# Side-chain replacements in a minibinder against an LprI-like protein

A methionine, set among hydrophobic side chains and flanked by loops and charged helical residues, marked the binding site on the target, a lysozyme inhibitor LprI-like N-terminal domain-containing protein from Burkholderiales.

Target sequence: MSAASSAHALDCANAVSTVDMNDCAAQEQQQVEKQLNEVYRRVLAATPAKVGGAKPAKPKDSLVAAQRLWVKFREADCKAVLDLWSEGSIRNLQYLGCMRDHAQLRIKQLEAFKTQP

Starting 63-residue helical minibinder: SEEADRRELRRLIPYLRFQGVTDERIADLIAKYRRLKGEGAPVDYAELSQFLLYRSNRDRRAQ

A model of the two together, with the target as the first chain:
């Protein structure tokens, strides 16, 4: 095995076995999750703690609260997807797809939040 | 069973269409699956369903 290979160790472009496809999907989800966490950290760091005068808004606190709720929502939503497909061979791929789709949408939402005035 | 696996595939196809996967893309993926398994290999419908979904999910990431 080669740690220096630029291709996936499993050759995910050509994965066809159940084991390889599930391994590739899990690796890809892990990468998206890492990207989400990086984006969230950057957006949070760029978000002001207070806006306004004597009775300031606290947008950093609001973003933290929203992210905590979003994490719980994604878990519940993707559990429902897993349960919907629970008797089929594709349930794990449906679950991982759900987790990735939510993360990709959340990345876009966080980037848009950062660019607001 | 093969019957259950075929039913899963039949349910999956309209799901993929709802996700925006074209019939042309589905046909291309089936052809790729058959090439990767080798001509003449019997079709494992559970594995084929996994392949169609796996590749379709990757297509969404590329967008």
């Amino acid at each position: 095995m080669s740690a220096a290979s630029s291709a996936h160790a499993l050759d995910c472009a050509n994965a066809v076995s159940t084991v390889d496809m599930n391994d590739c999907a899990a690796q890809e989800q892990q990468q998206v999750e890492k990207q989400l966490n990086e984006v969230y950290r950057r957006v949070l760091a760029a978000t002001p703690a207070k806006v306004g005068g004597a009775k300031p808004a606290k947008p950093k606190d609001s973003l933290v609260a929203a992210q905590r709720l979003w994490v719980k929502f994604r878990e519940a939503d993707c559990k429902a997807v897993l349960d919907l497909w629970s008797e089929g061979s594709i349930r794990n791929l449906q679950y991982l797809g759900c987790m990735r789709d939510h993360a990709q949408l959340r990345i876009k939402q966080l980037e848009a939040f950062k660019t607001q005035p | 069973s093969e019957e259950a696996d075929r039913r899963e595939l039949r349910r999956l196809i309209p799901y993929l269409r709802f996700q925006g996967v074209t019939d042309e893309r589905i046909a291309d993926l089936i052809a790729k699956y058959r090439r990767l398994k080798g001509e003449g290999a019997p079709v494992d419908y559970a594995e084929l369903s996994q392949f169609l979904l796996y590749r379709s999910n990757r297509d969404r990431r590329a967008q």

All structures were predictions, and every change in binding was computed from them rather than measured. Each candidate was compared with the parent sequence, meaning the best design up to that point.

## 1. E47R+L53Y+Y54W

This candidate ranked lower than the starting sequence. On binder helix 3, Trp54 spread across more of the surface around target Met21 but lost tyrosine's hydrogen bond to the Cys12 backbone. Binder Tyr53 kept leucine's partners, and Arg47 hydrogen-bonded to target Thr18. Binder Tyr15 lost target Trp85 and Gln94, suggesting that the added bulk disturbed neighboring packing.

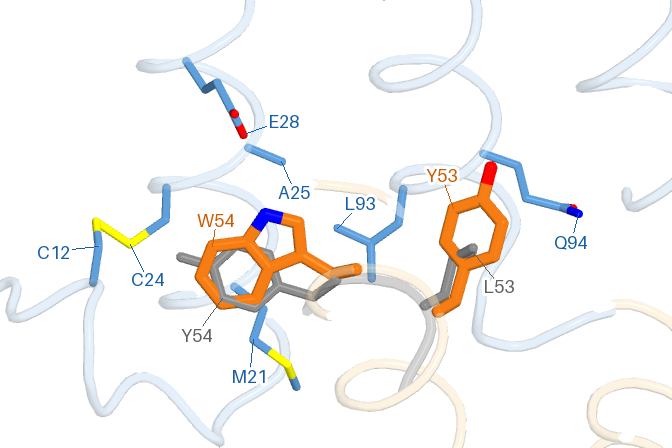
Y54W and L53Y near target Met21, Cys24 and Leu93, with old side chains gray, new ones orange and target residues blue. These views use one predicted model apiece and draw its polar contacts as dashes; the text goes by what most predictions agree on, which may be fewer bonds.

## 2. Q50A+Y54F

Q50A+Y54F gave a better predicted binder and became the parent sequence. Binder Ala50 gave up glutamine's hydrogen bond to target Thr18 and only grazed the surface. Binder Phe54 lost the bond to target Cys12, kept Ala15, Met21 and Cys24, and added Leu93. A plain aromatic ring may suit this nonpolar patch, although neither replacement was tested alone.

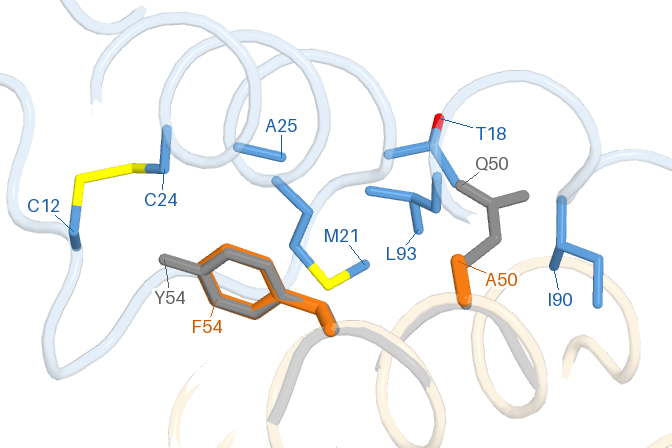
Y54F and Q50A beside target Thr18, Met21, Cys24 and Leu93.

## 3. E47Q+R60E

The pair was computed to be strongly unfavorable. Binder Arg60 had formed a salt bridge with target Asp101, whereas Glu60 found no stable partner. Binder Gln47 shifted from target Thr18 to Val16, which lost its contact with binder Leu36. Reversing the charge opposite an aspartate was the likelier cause.

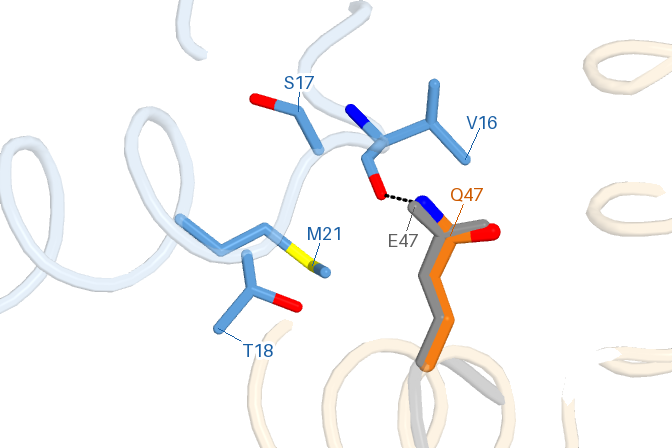
E47Q near target Val16, Ser17 and Thr18.

## 4. A50T+R61A

These replacements ranked higher and were carried forward. Binder Thr50 rested against target Thr18 and Met21. Binder Arg61 had lain against target Glu28, while Ala61 met Arg100 and hydrogen-bonded through its backbone to Gln104. Binder Arg58 also gained a bond to the target Cys12 backbone. Together these gains apparently outweighed contacts lost by binder Phe54 and Asn57.

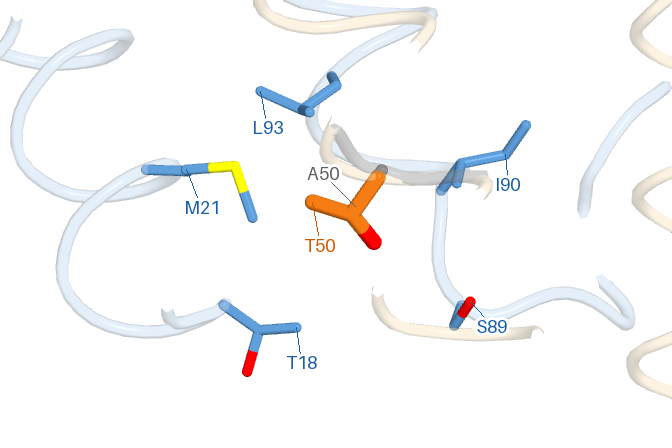
A50T among target Thr18, Met21 and Leu93.

## 5. E8P+R55P

The double proline candidate was a far poorer predicted binder, and it could not be placed reliably on the target. In the parent sequence, binder Glu8 had hydrogen-bonded to target Ser89 and Ile90, and Arg55 to the target Ala13 backbone. Proline lacks the amide hydrogen that helices rely on, so helices 1 and 3 may have been distorted.

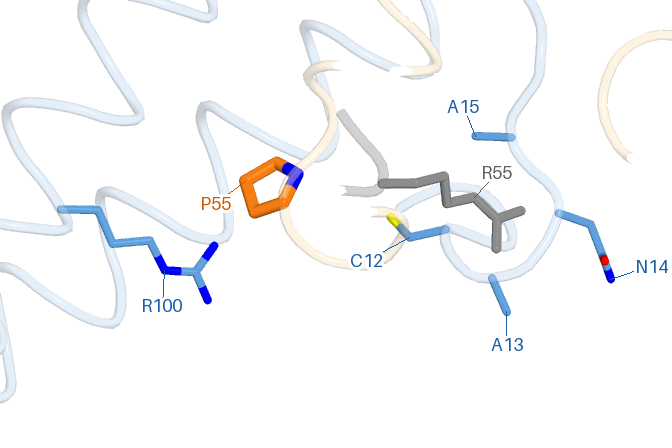
R55P, overlaid on the parent's pose, near target Cys12, Ala13 and Asn14.

## 6. E8S+L53G

E8S+L53G was computed to be unfavorable. Binder Leu53 had nestled against target Ile90, Leu93 and Gln94, a surface that glycine hardly reached. Binder Ser8 traded glutamate's loop contacts for a bond to the target Glu87 backbone. New polar contacts from binder Asp5 and Arg7 seemingly could not offset the lost packing, which included that of binder Tyr15 on target Gln94.

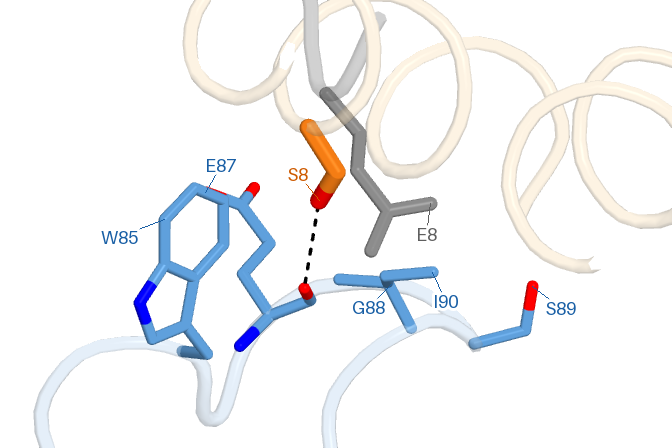
E8S beside target Glu87, Ser89 and Ile90.

## 7. E8L+R55L

This candidate ranked about level with the parent sequence, which was retained. Binder Leu8 replaced glutamate's hydrogen bonds with nonpolar contact on target Trp85, Gly88 and Ile90, while Leu55 lost arginine's bond to target Ala13. Those hydrogen bonds therefore appeared dispensable, although a gain at one position could have masked a loss at the other.

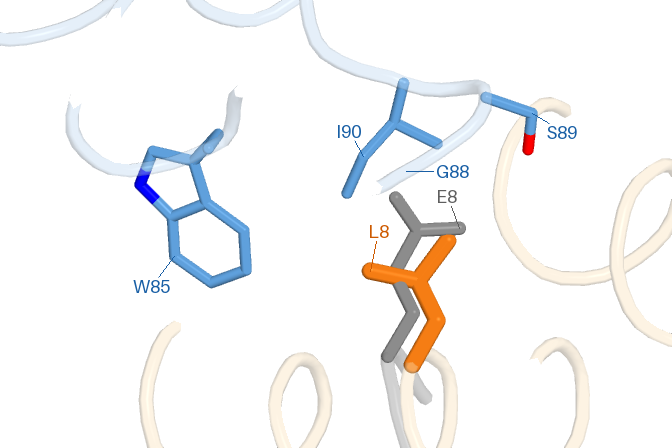
E8L near target Trp85, Gly88 and Ile90.

## 8. E8D+Y33R+E47Y

The triple replacement ranked far lower and yielded no trustworthy binding geometry. Previously, binder Glu8 had held the target loop at Ser89, binder Tyr33 had covered target Val16, and binder Glu47 had touched target Thr18. A charge beside the hydrophobic valine may have been costly, but there were no new contacts to interpret.

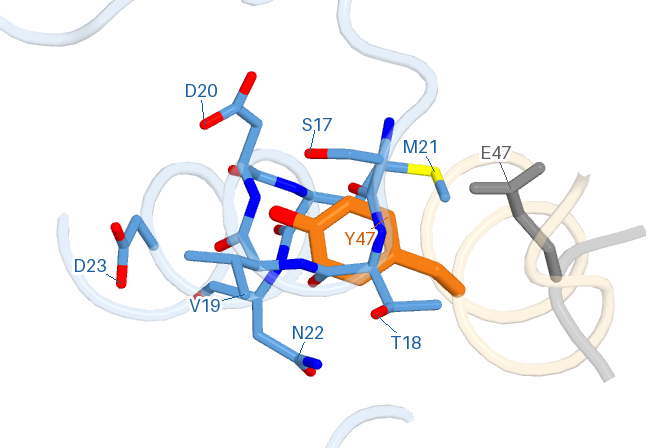
E47Y, overlaid on the parent's pose, near target Ser17, Thr18 and Met21.

## 9. R11N+E47D+R60N

A much poorer predicted binder resulted. Binder Arg11 had lain along target Trp85 and bonded to the Leu84 backbone, and binder Arg60 had paired with target Asp101. Neither asparagine made lasting contact. Binder Asp47 gained hydrogen bonds to target Thr18, but the reach and charge of the arginines probably mattered more.

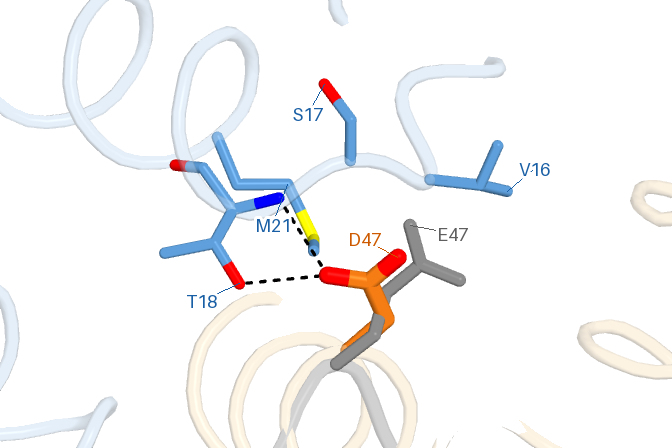
E47D beside target Ser17 and Thr18.

## 10. A46I+R58M

A46I+R58M ranked lower than the parent sequence. Binder Ile46 made fuller contact with target Ser89 than alanine had. Binder Met58, however, lost arginine's salt bridge to target Glu28 and its bond to the Cys12 backbone. A neutral side chain with no hydrogen-bond donor seemed ill suited to these partners.

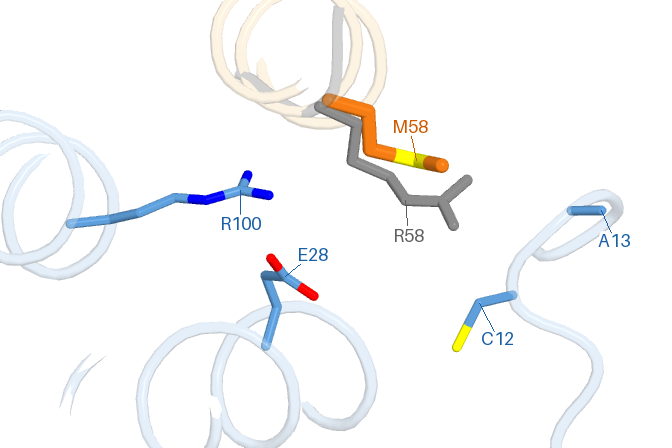
R58M near target Cys12, Glu28 and Arg100.

## 11. T50S+N57H

This combination was computed to be highly unfavorable. Binder Ser50 kept target Met21 but lost Thr18. Binder His57 moved against target Arg100, abandoning asparagine's bond to the Leu93 backbone. Binder Arg58 and Ala61 also lost hydrogen bonds, so the larger ring may have unseated the end of helix 3.

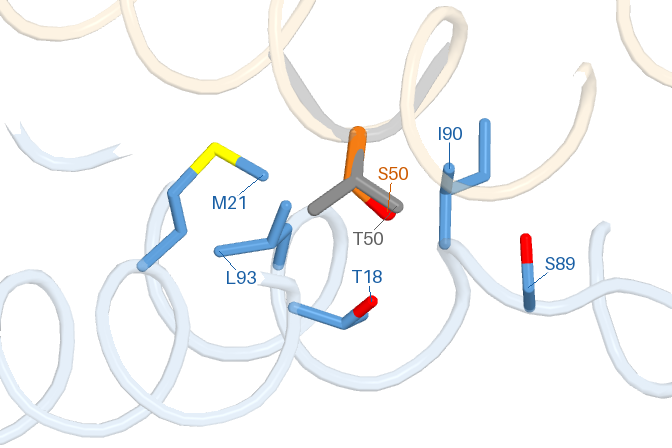
T50S among target Thr18, Met21 and Leu93.

## 12. R55T+N57M+A61N

The candidate ranked far below the parent sequence. Binder Met57 touched target Leu93 but could not hydrogen-bond to its backbone, and binder Thr55 lost the bond to target Ala13. Binder Asn61 bonded to target Arg100 and Gln104. Because removing Arg55 had been tolerated in candidate 7, the loss of Asn57 was a more plausible explanation.

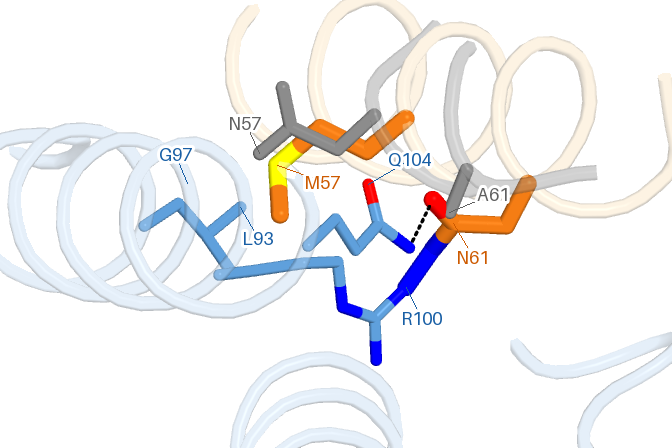
A61N and N57M near target Leu93, Arg100 and Gln104.

## 13. L12F+F54R

These replacements made a far poorer predicted binder. Binder Phe12 retained leucine's contact with target Ile90. Binder Arg54 left target Cys24, formed a salt bridge with Glu28 and bonded to the Cys12 backbone, while binder Arg58 lost its own bond there. The new arginine probably brought charge into a nonpolar patch and competed with its neighbor.

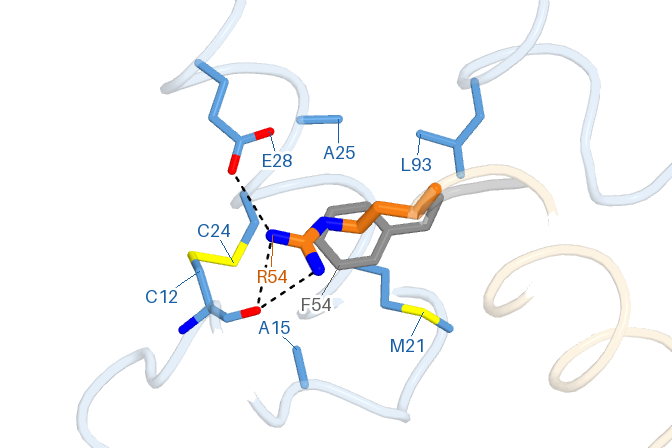
F54R among target Cys12, Met21, Cys24 and Glu28.

## 14. E8V+R58K+A61P

The computed effect was strongly unfavorable. Binder Lys58 preserved the salt bridge with target Glu28 but not arginine's contacts with Cys12, and binder Val8 touched target Glu87 and Ile90 without hydrogen bonds. Binder Pro61 lost target Arg100 and Gln104, and binder Asn57 released target Leu93, consistent with proline distorting the helix end.

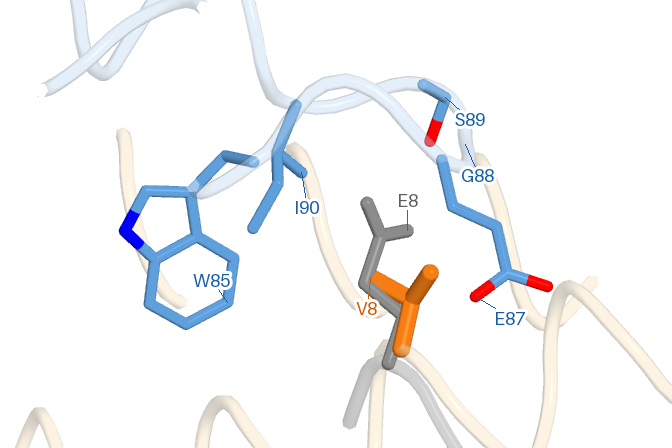
E8V beside target Glu87, Gly88 and Ile90.

## 15. E8M+Y15S+T50A

This candidate ranked higher and became the parent sequence. Binder Met8 lay along target Gly88, Ser89 and Ile90 without glutamate's hydrogen bonds. Binder Ser15 lost target Gln94 and only brushed Trp85, while the return to Ala50 loosened contact with target Thr18 and Met21. Flexible methionine may have fitted the loop well, but the contacts, mostly losses, did not explain the gain.

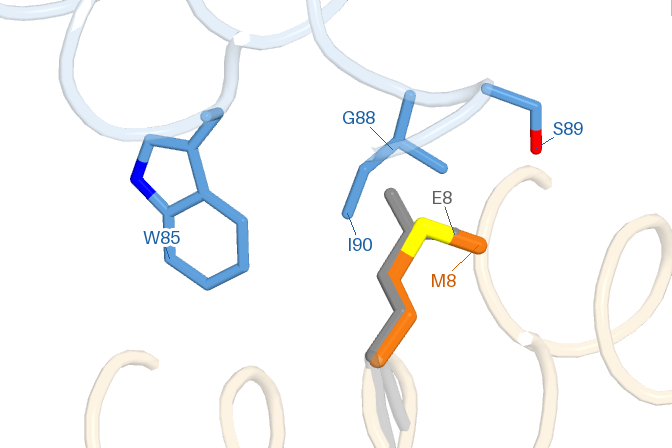
E8M along target Gly88, Ser89 and Ile90.

## 16. E47D+F51N

E47D+F51N ranked far lower, with no dependable placement on the target. Binder Phe51 had covered target Val16 and Met21, whereas Glu47 had made only glancing contact. Replacing the aromatic ring with a small polar amide probably removed a hydrophobic anchor, though Asp47 may have contributed.

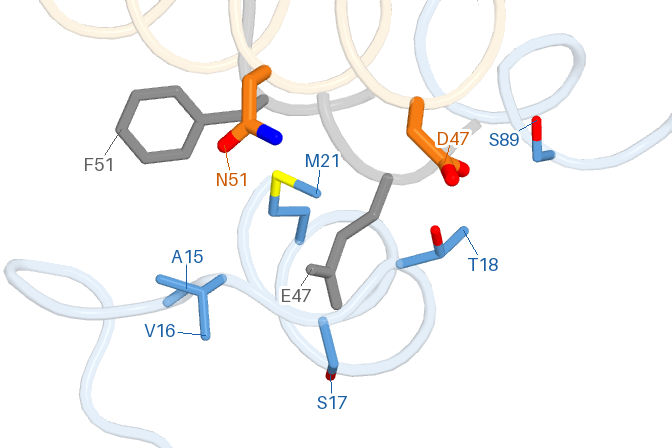
F51N and E47D, overlaid on the parent's pose, near target Val16, Thr18 and Met21.

## Final design and interface preferences

Candidate 15 was the best overall. It carried E8M+Y15S+Q50A+Y54F+R61A and was a far better predicted binder than the start, with a confidently modelled interface.

Final sequence: SEEADRRMLRRLIPSLRFQGVTDERIADLIAKYRRLKGEGAPVDYAELSAFLLFRSNRDRAAQ

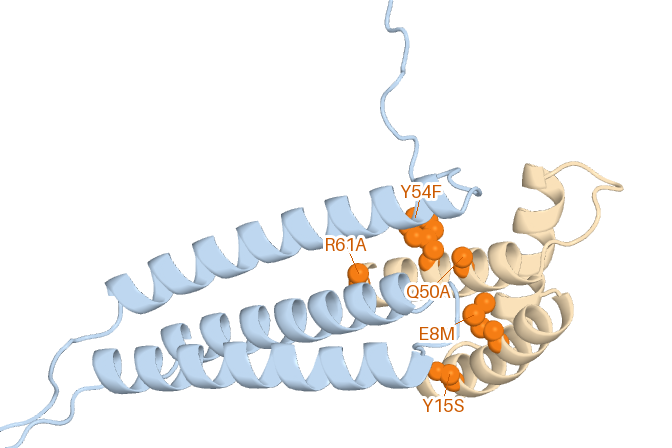
The final complex, with the target pale blue, the binder pale orange and side chains that differ from the start as orange spheres.

Because replacements were always combined, preferences at single positions were inferred. The predictions favored a hydrophobic center on binder helix 3, with Phe51 on target Val16 and Met21, Leu53 on target Ile90 and Leu93, and Phe54 on target Met21, Cys24 and Leu93. Beside it, they favored specific polar side chains on the binder: Asn57 for the target Leu93 backbone, Arg58 for target Glu28 and Cys12, and Arg60 for target Asp101.

At the edges, the best design kept binder Arg11 on target Trp85 and binder Tyr33 on target Val16. Binder position 8 accepted methionine or leucine as well as glutamate, and small residues sufficed at 15, 50 and 61. The predictions disfavored candidates with helical prolines, a hydrophobic center made more polar, bulkier or hollow, or any replacement tried at binder positions 47, 57, 58 and 60.